# Editing a minibinder against a lacewing odorant-binding protein

The target is a general odorant-binding protein from Chrysopinae.

Target sequence: MMKYSIINLLICIIFIFNNAENSTANVAMLMEWGQGLMAMTQKFTNAKNECFNMGKIAPAELQSIDFTQIFSRNQKCYLACIYKLAGVMHLGRFNPDGFIQMIPEETLRLDKTGILQRFKSFSARCNAAINQQFSAGNASDECDIAGLIAKCFKQQGNSPLSQHG

Starting binder: MTAKEEKKALILFFAAFMKIQFDDDDDDDEVDEVISEVSDDLFDLVEDDDDLTIEELIEEQVFDYIRFLFTEYPFSR

In silico complex, binder last:
Amino acid sequence: MMKYSIINLLICIIFIFNNAENSTANVAMLMEWGQGLMAMTQKFTNAKNECFNMGKIAPAELQSIDFTQIFSRNQKCYLACIYKLAGVMHLGRFNPDGFIQMIPEETLRLDKTGILQRFKSFSARCNAAINQQFSAGNASDECDIAGLIAKCFKQQGNSPLSQHG
Amino acid sequence: MTAKEEKKALILFFAAFMKIQFDDDDDDDEVDEVISEVSDDLFDLVEDDDDLTIEELIEEQVFDYIRFLFTEYPFSR
Repeated sequence: MMKYSIINLLICIIFIFNNAENSTANVAMLMEWGQGLMAMTQKFTNAKNECFNMGKIAPAELQSIDFTQIFSRNQKCYLACIYKLAGVMHLGRFNPDGFIQMIPEETLRLDKTGILQRFKSFSARCNAAINQQFSAGNASDECDIAGLIAKCFKQQGNSPLSQHG
Repeated sequence: MTAKEEKKALILFFAAFMKIQFDDDDDDDEVDEVISEVSDDLFDLVEDDDDLTIEELIEEQVFDYIRFLFTEYPFSR
């Protein structure tokens, strides 16, 4: 498995070098976002491990999640634990700018994509929807809020690019 | 190499780069699956749409991965 992953990386590099006119800048941007995503993944991994070690969810409750169904209370509170440690939640509420704080400064400085603005808009729409549910009495605590965060991120994941076609 | 072939090569490079970064962690099998599925979806999109830029493809792959971190990853083994 590791040998095939390394071989695939080398094959991709060879293809890129063979078509090199704009490939160096694109490879650099990809590598910076790869490192940025790794830093974000590490924050979620650390939070996930800490919340699991605190007993926030039983091993048997870590299963394929169904985002079309209501989360259990334990699943919601486990998400809340993770989101608080990762900075996605602050003072029991969704922090819509929290994802930016996970991204290394170098990734943000070198980025030529629209992903930061797309995520800001997406997070703002989720925050408005979550606050509306909270005000309507449909979410009573941070665990309920965490469940709404996860469902909003799942529901609004359709790419605008898939409608371009 | 055509523009479509270059876009596909960059998608493969990014997928491989992401997978190699997580290769030493046994808890990352679900991450590998997500990276593969997003790459396959982007392959299909590249076949159907000549107007996509490389920046848009990178944006899409990054966006889908970040959503995975917020949603399925907390429940992965």

All structures and outcomes here are computed predictions, and no binding was measured.

## The aromatic pocket and the helix flanks

The first mutant combined I58L and F70M in the binder's helix 3. Ile58 had touched target Leu30 and Thr113, while Phe70 sat among target Phe44, Val88, Phe99 and Phe153. The mutant came out ahead in the prediction and became the running best. Leu58 turned to target Met29 and Trp33, and Met70 added side-chain contact with target Tyr83 and Phe94. Flexible methionine may fit this aromatic pocket better than a rigid ring, though either edit could be responsible.

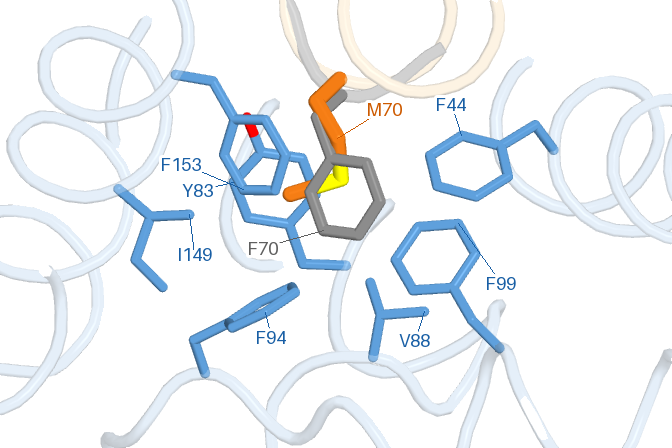
F70M among target Phe44, Tyr83, Phe94 and Phe153, with the old side chain gray, the new one orange and target residues blue. Dashes in these pictures mark polar contacts in a single prediction; only those that persist from model to model count as bonds in the text.

Next came F22L and D64R. Phe22, in helix 1, had rested on target Thr41, and Asp64, in helix 3, grazed target Ser159. Predicted binding was stronger, and both edits were carried forward. The binder shifted, with Leu22 meeting target Met38 and forming a backbone hydrogen bond to target Lys3. Arg64 found no lasting partner, so the gain may reflect the new seating as a whole.

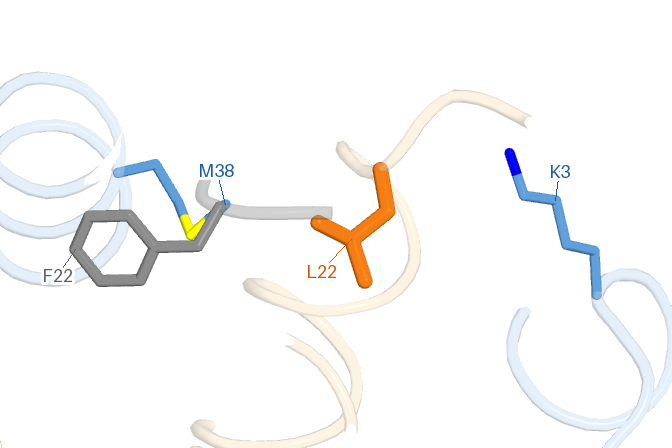
F22L beside target Lys3 and Met38, with the old binder laid onto the new pose.

## The faces of helices 1 and 3

F13N and L45F changed helices 1 and 2. Phe13 had nestled among target Ile13, Val27, Leu30, Met31 and their neighbours, and Leu45 touched target Leu161. This mutant fell far behind in the prediction. The binder moved, and neither new residue held on to the target. Small, polar asparagine was probably a poor substitute for a ring in such greasy surroundings.

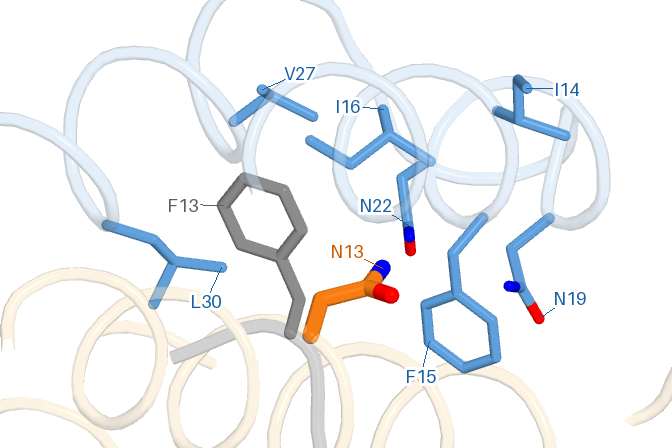
F13N near target Ile16, Val27 and Leu30.

F17Q was tried with E59A and E60V. Phe17, in helix 1, had lain over target Met31, Gly34 and Gln35. In helix 3, Glu59 formed a salt bridge with target Arg118, and Glu60 a hydrogen bond with target Ser159. Predicted binding was much weaker. The binder repositioned, Gln17 only skimmed the surface, and both polar links vanished. Losing the ring, the links or both could explain the drop.

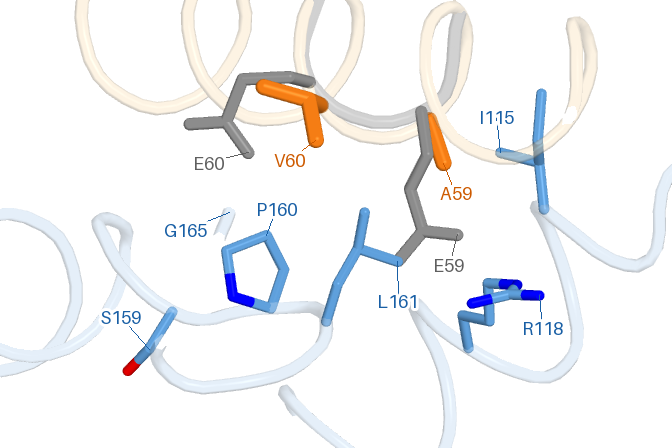
E59A and E60V near target Arg118, Ser159 and Leu161.

E55Y, F63K and R67W all lay in helix 3. Glu55 had paired with target Arg118, Phe63 touched target Phe119, Phe122 and Pro160, and Arg67 leaned on target Phe153 and Lys154. The mutant came out behind in the prediction. In an altered pose, Tyr55 met target Met29 and Thr113, and Trp67 stayed on target Phe153, but Lys63 left the aromatic patch. Charged lysine likely suited that patch poorly, and the lost salt bridge may have added to the cost.

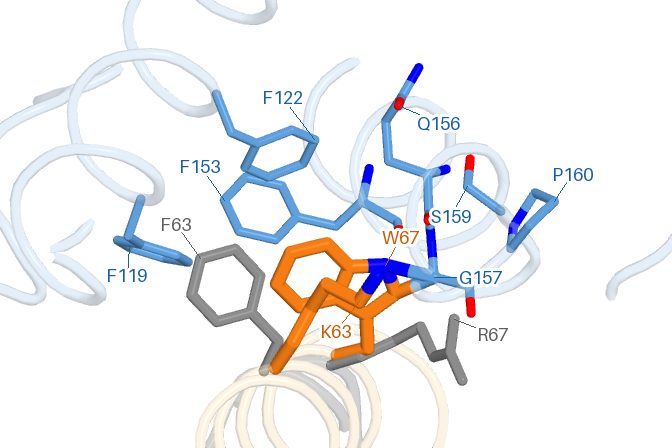
R67W and F63K near target Phe119, Phe122, Phe153 and Pro160.

The following mutant carried M18L, E56D and R77Q. Met18, in helix 1, had touched target Leu37 and Met38. Glu56, in helix 3, brushed target Leu161 and His164, and the terminal Arg77 brushed target Leu62. Predicted binding grew stronger, making this the running best. Leu18 added target Gly34, Asp56 settled against target Leu161, and Gln77 stayed peripheral. The binder's N-terminal region also gained contact with target Phe15, Asn19 and Ala20. Leucine may fill the hollow beside the glycine well, but its effect was not isolated.

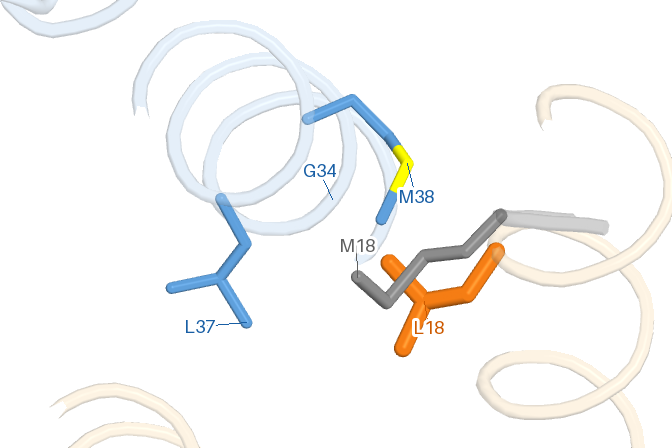
M18L against target Gly34, Leu37 and Met38.

## Helix 1 and the binder's loops

F17Y was paired with S76A. Phe17 now touched target Leu9, Met31, Gly34 and Gln35, and Ser76, in the tail, hydrogen-bonded to target Lys48. The prediction was about level with the running best, which was retained. Tyr17 still covered target Met31 and Gly34, and Ala76 kept the backbone bond to the lysine. The serine hydroxyl therefore seemed dispensable.

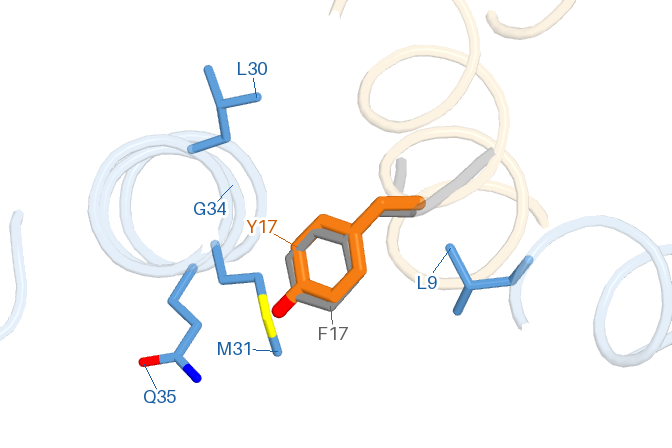
F17Y near target Leu9, Met31, Gly34 and Gln35.

Two loop edits followed, D25E and L52Y. Asp25 had no regular partner on the target, whereas Leu52 touched target Leu161. The mutant landed far behind in the prediction. Neither new side chain engaged the target, and the binder shifted, losing contacts near its N-terminus. Tyrosine may have been too bulky for its loop, but the contacts do not fully explain so large a change.

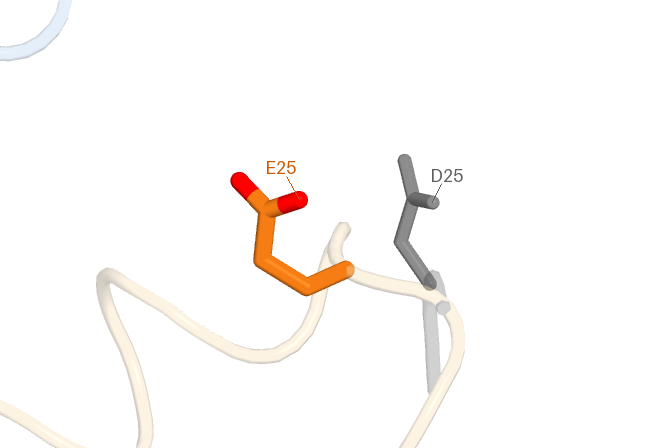
D25E, with the old binder laid onto the new pose and no target residue close enough to draw.

F13A, F17Y and I20E ran along helix 1. Phe13 had been surrounded by target Leu9, Cys12, Ile13, Ile16, Val27, Leu30 and Met31. Phe17 lay over target Gly34, and Ile20 touched target Ser5, Ile6 and Leu9. Predicted binding became far weaker. Ala13 only grazed target Cys12, Glu20 disengaged, and Tyr17 stayed in place. Since tyrosine had been tolerated before, the emptied pocket and the charge beside a nonpolar patch were the likelier causes.

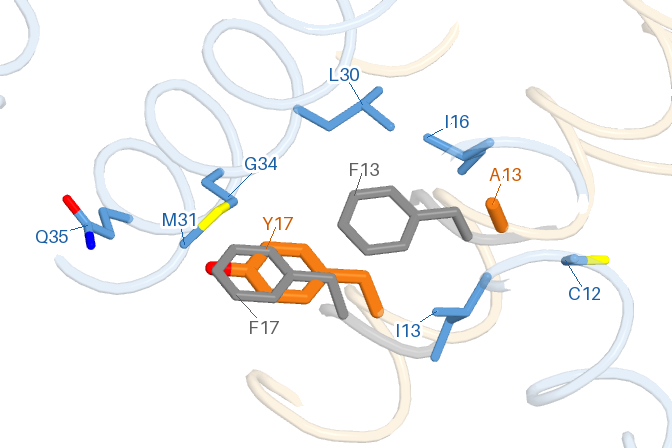
F13A and F17Y near target Cys12, Ile16, Met31 and Gly34.

Another mutant joined F17L to E55T. Phe17 had spanned target Leu9, Met31, Gly34 and Gln35, while Glu55 by now rested on target Met29 and Thr113. In the prediction, it came out far behind. Leu17 made only glancing contact with target Leu30 and Gly34, and Thr55 touched target Thr113 and Ile115. Glycine leaves a helix surface open, and a flat ring probably covers it better than leucine, although E55T may have contributed.

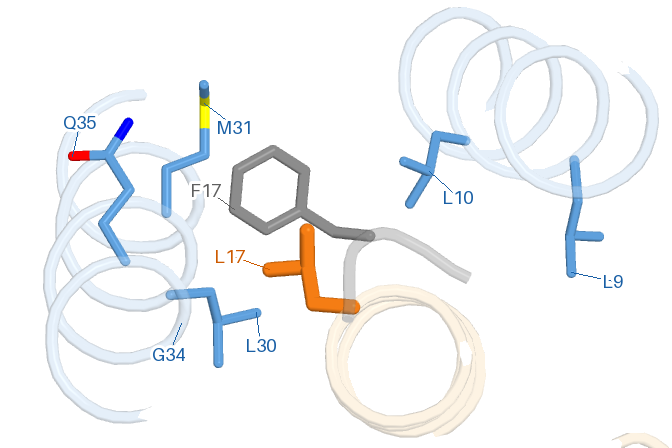
F17L near target Leu30, Met31 and Gly34.

L10I and L18V, in helix 1, came with E72R in helix 3. Leu10 had reached target Ile16, Asn26 and Leu30, Leu18 covered target Gly34, Leu37 and Met38, and Glu72 brushed target Phe67. Predicted binding was much weaker. Arg72 leaned on that phenylalanine, but Ile10 kept only target Leu30, and Val18 scarcely reached target Leu37. Isoleucine and valine branch close to the backbone, which plausibly cost reach and helix stability.

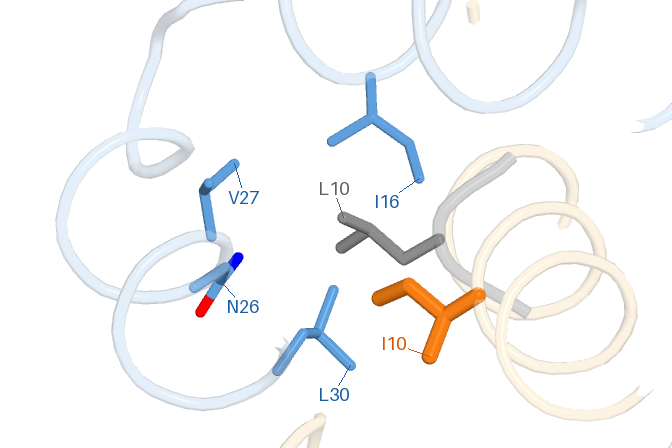
L10I near target Ile16, Asn26 and Leu30.

F13A returned alongside F63M. Phe13 had filled the pocket around target Ile16 and Leu30, and Phe63 met target Phe119, Phe122 and Pro160. The prediction put this mutant far behind. Met63 kept both phenylalanines but lost the proline, while Ala13 made only faint contacts. The vacated pocket was the likelier cause, though methionine was never tested separately.

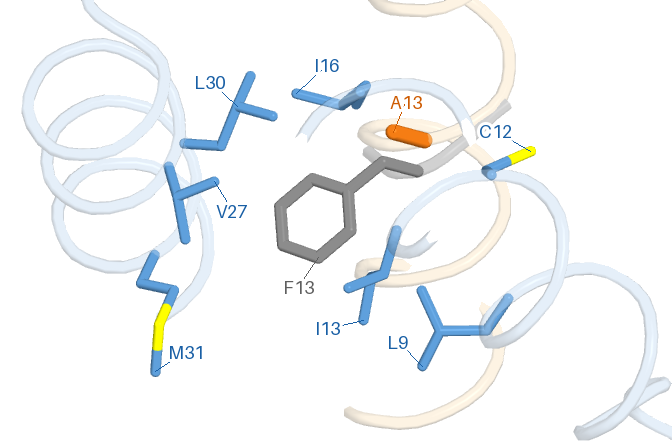
F13A among target Leu9, Cys12, Ile16 and Leu30.

F17Y was then combined with R67S. Phe17 had covered target Gly34 and its neighbours, and Arg67 lay along target Phe153 and Lys154. Predicted binding was essentially unchanged, and the running best stood. Tyr17 hydrogen-bonded to target Gln35, and Ser67 to the backbone of target Phe153. These bonds may merely have offset lost packing, including that of binder Phe14 against target Trp33 and Leu37.

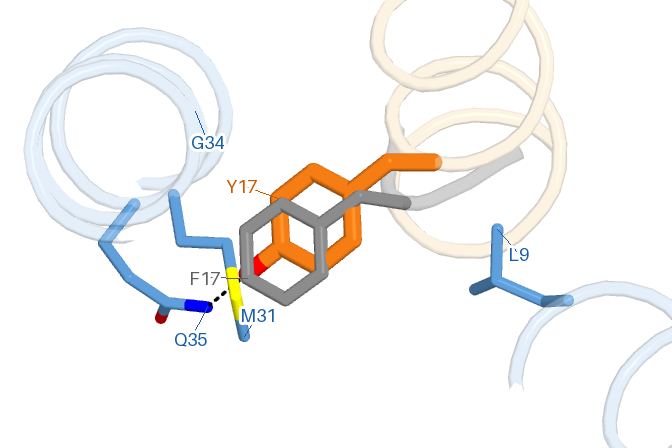
F17Y beside target Leu9, Met31, Gly34 and Gln35.

The same F17Y edit, at the ring over target Gly34, was also paired with L52I, where leucine had touched target Leu161. This mutant came out about even in the prediction and was not kept. Tyr17 again bonded to target Gln35, and Ile52 preserved the leucine contact. Unlike tyrosine, a similarly sized aliphatic residue apparently fitted this loop.

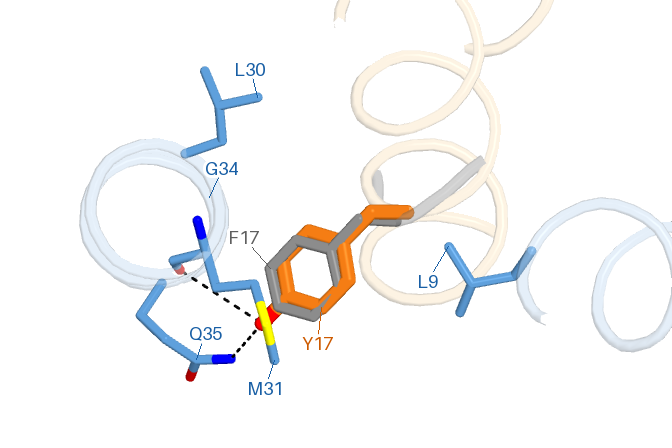
F17Y among target Leu9, Leu30, Met31 and Gln35.

## The helix ends and the target's N-terminal helix

A16L and F75L came next. Ala16, in helix 1, had touched target Leu9. Phe75, at the end of helix 3, sat in a pocket including target Ile57, Ile65, Phe71, Tyr78 and Leu79. Predicted binding held about steady, leaving the running best in place. Leu16 added target Asn8, while Leu75 kept much of the pocket but lost target Ile57, Leu62 and Phe67. Leucine may suffice there, or the edits may have offset each other.

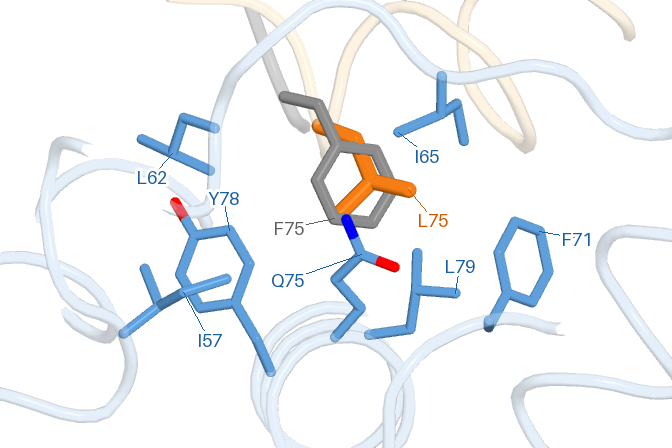
F75L among target Ile65, Phe71, Tyr78 and Leu79.

I20V was made with E30R. Ile20 had touched target Ser5, Ile6 and Leu9, and Glu30, in helix 2, had no stable contact. The mutant was neither ahead nor behind in the prediction, so neither edit was adopted. Val20 kept the same partners and Arg30 stayed unengaged, which probably explained the indifference.

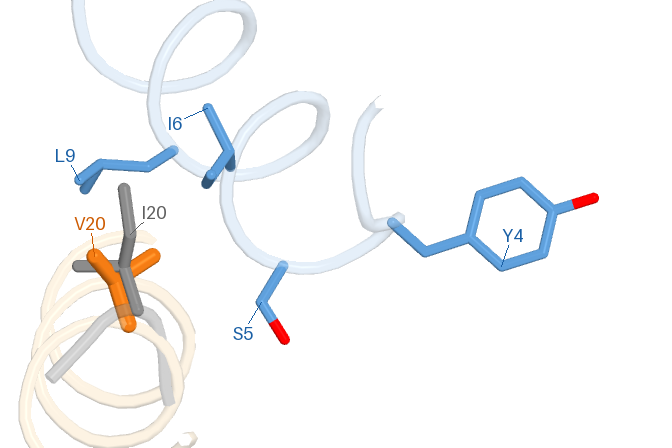
I20V beside target Ser5, Ile6 and Leu9.

F13L was paired with D23S. Phe13 had bridged target Leu9, Cys12, Ile13 and Ile16 on one side and target Val27, Leu30 and Met31 on the other, while the loop residue Asp23 was unengaged. Predicted binding was weaker. Ser23 also found no partner, and Leu13 lost target Cys12, Leu30 and Met31. Leucine seemed to fill the pocket only partly, consistent with the larger setbacks in mutants carrying alanine or asparagine there.

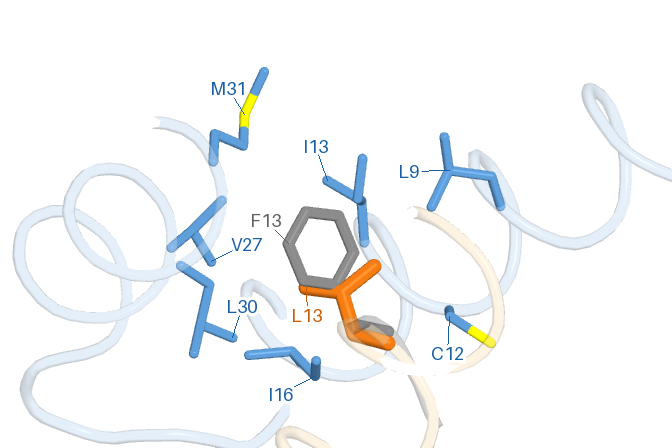
F13L among target Leu9, Ile13, Ile16 and Val27.

## The whole interface

The best design carried M18L, F22L, E56D, L58 from the I58L edit, D64R, F70M and R77Q. It came out far ahead of the starting binder in the prediction, with a confidently modelled interface.

Final binder: MTAKEEKKALILFFAAFLKIQLDDDDDDDEVDEVISEVSDDLFDLVEDDDDLTIEDLLEEQVFRYIRFLMTEYPFSQ

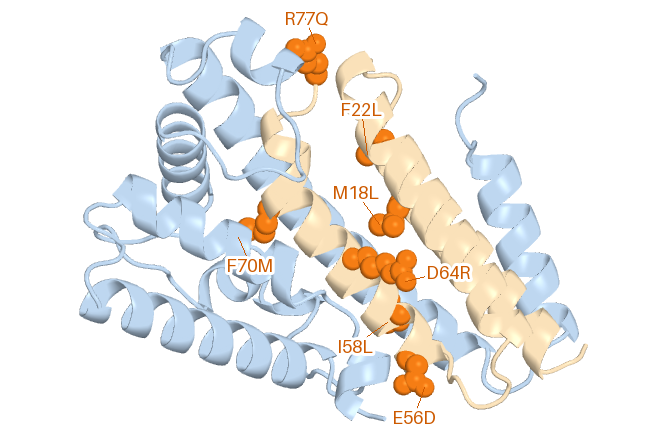
The final complex, with the target pale blue, the binder pale orange and side chains that differ from the start as orange spheres.

The predictions favor a largely hydrophobic interface carried by binder helices 1 and 3, although grouped edits make each preference an inference. Helix 1 does best with phenylalanine at position 13, an aromatic ring at 17 over target Gly34, leucines at 10 and 18, and isoleucine or valine at 20. Loop position 52 suits leucine or isoleucine.

In helix 3, the favored set is Leu58 against target Trp33, Phe63 against target Phe119 and Phe122, Met70 in the aromatic pocket, and Glu59 paired with target Arg118. Position 75 accepted phenylalanine or leucine, and positions 67 and 76 tolerated small residues. Binder Val62, Tyr65, Ile66, Leu69, Tyr73 and Pro74 also lined the interface but were never varied.

The predictions argue against smaller or polar replacements for the rings at 13 and 17, charges at 20 or 63, early-branching side chains at 10 and 18, a bulky ring at 52, and removing the acids at 59 and 60 together.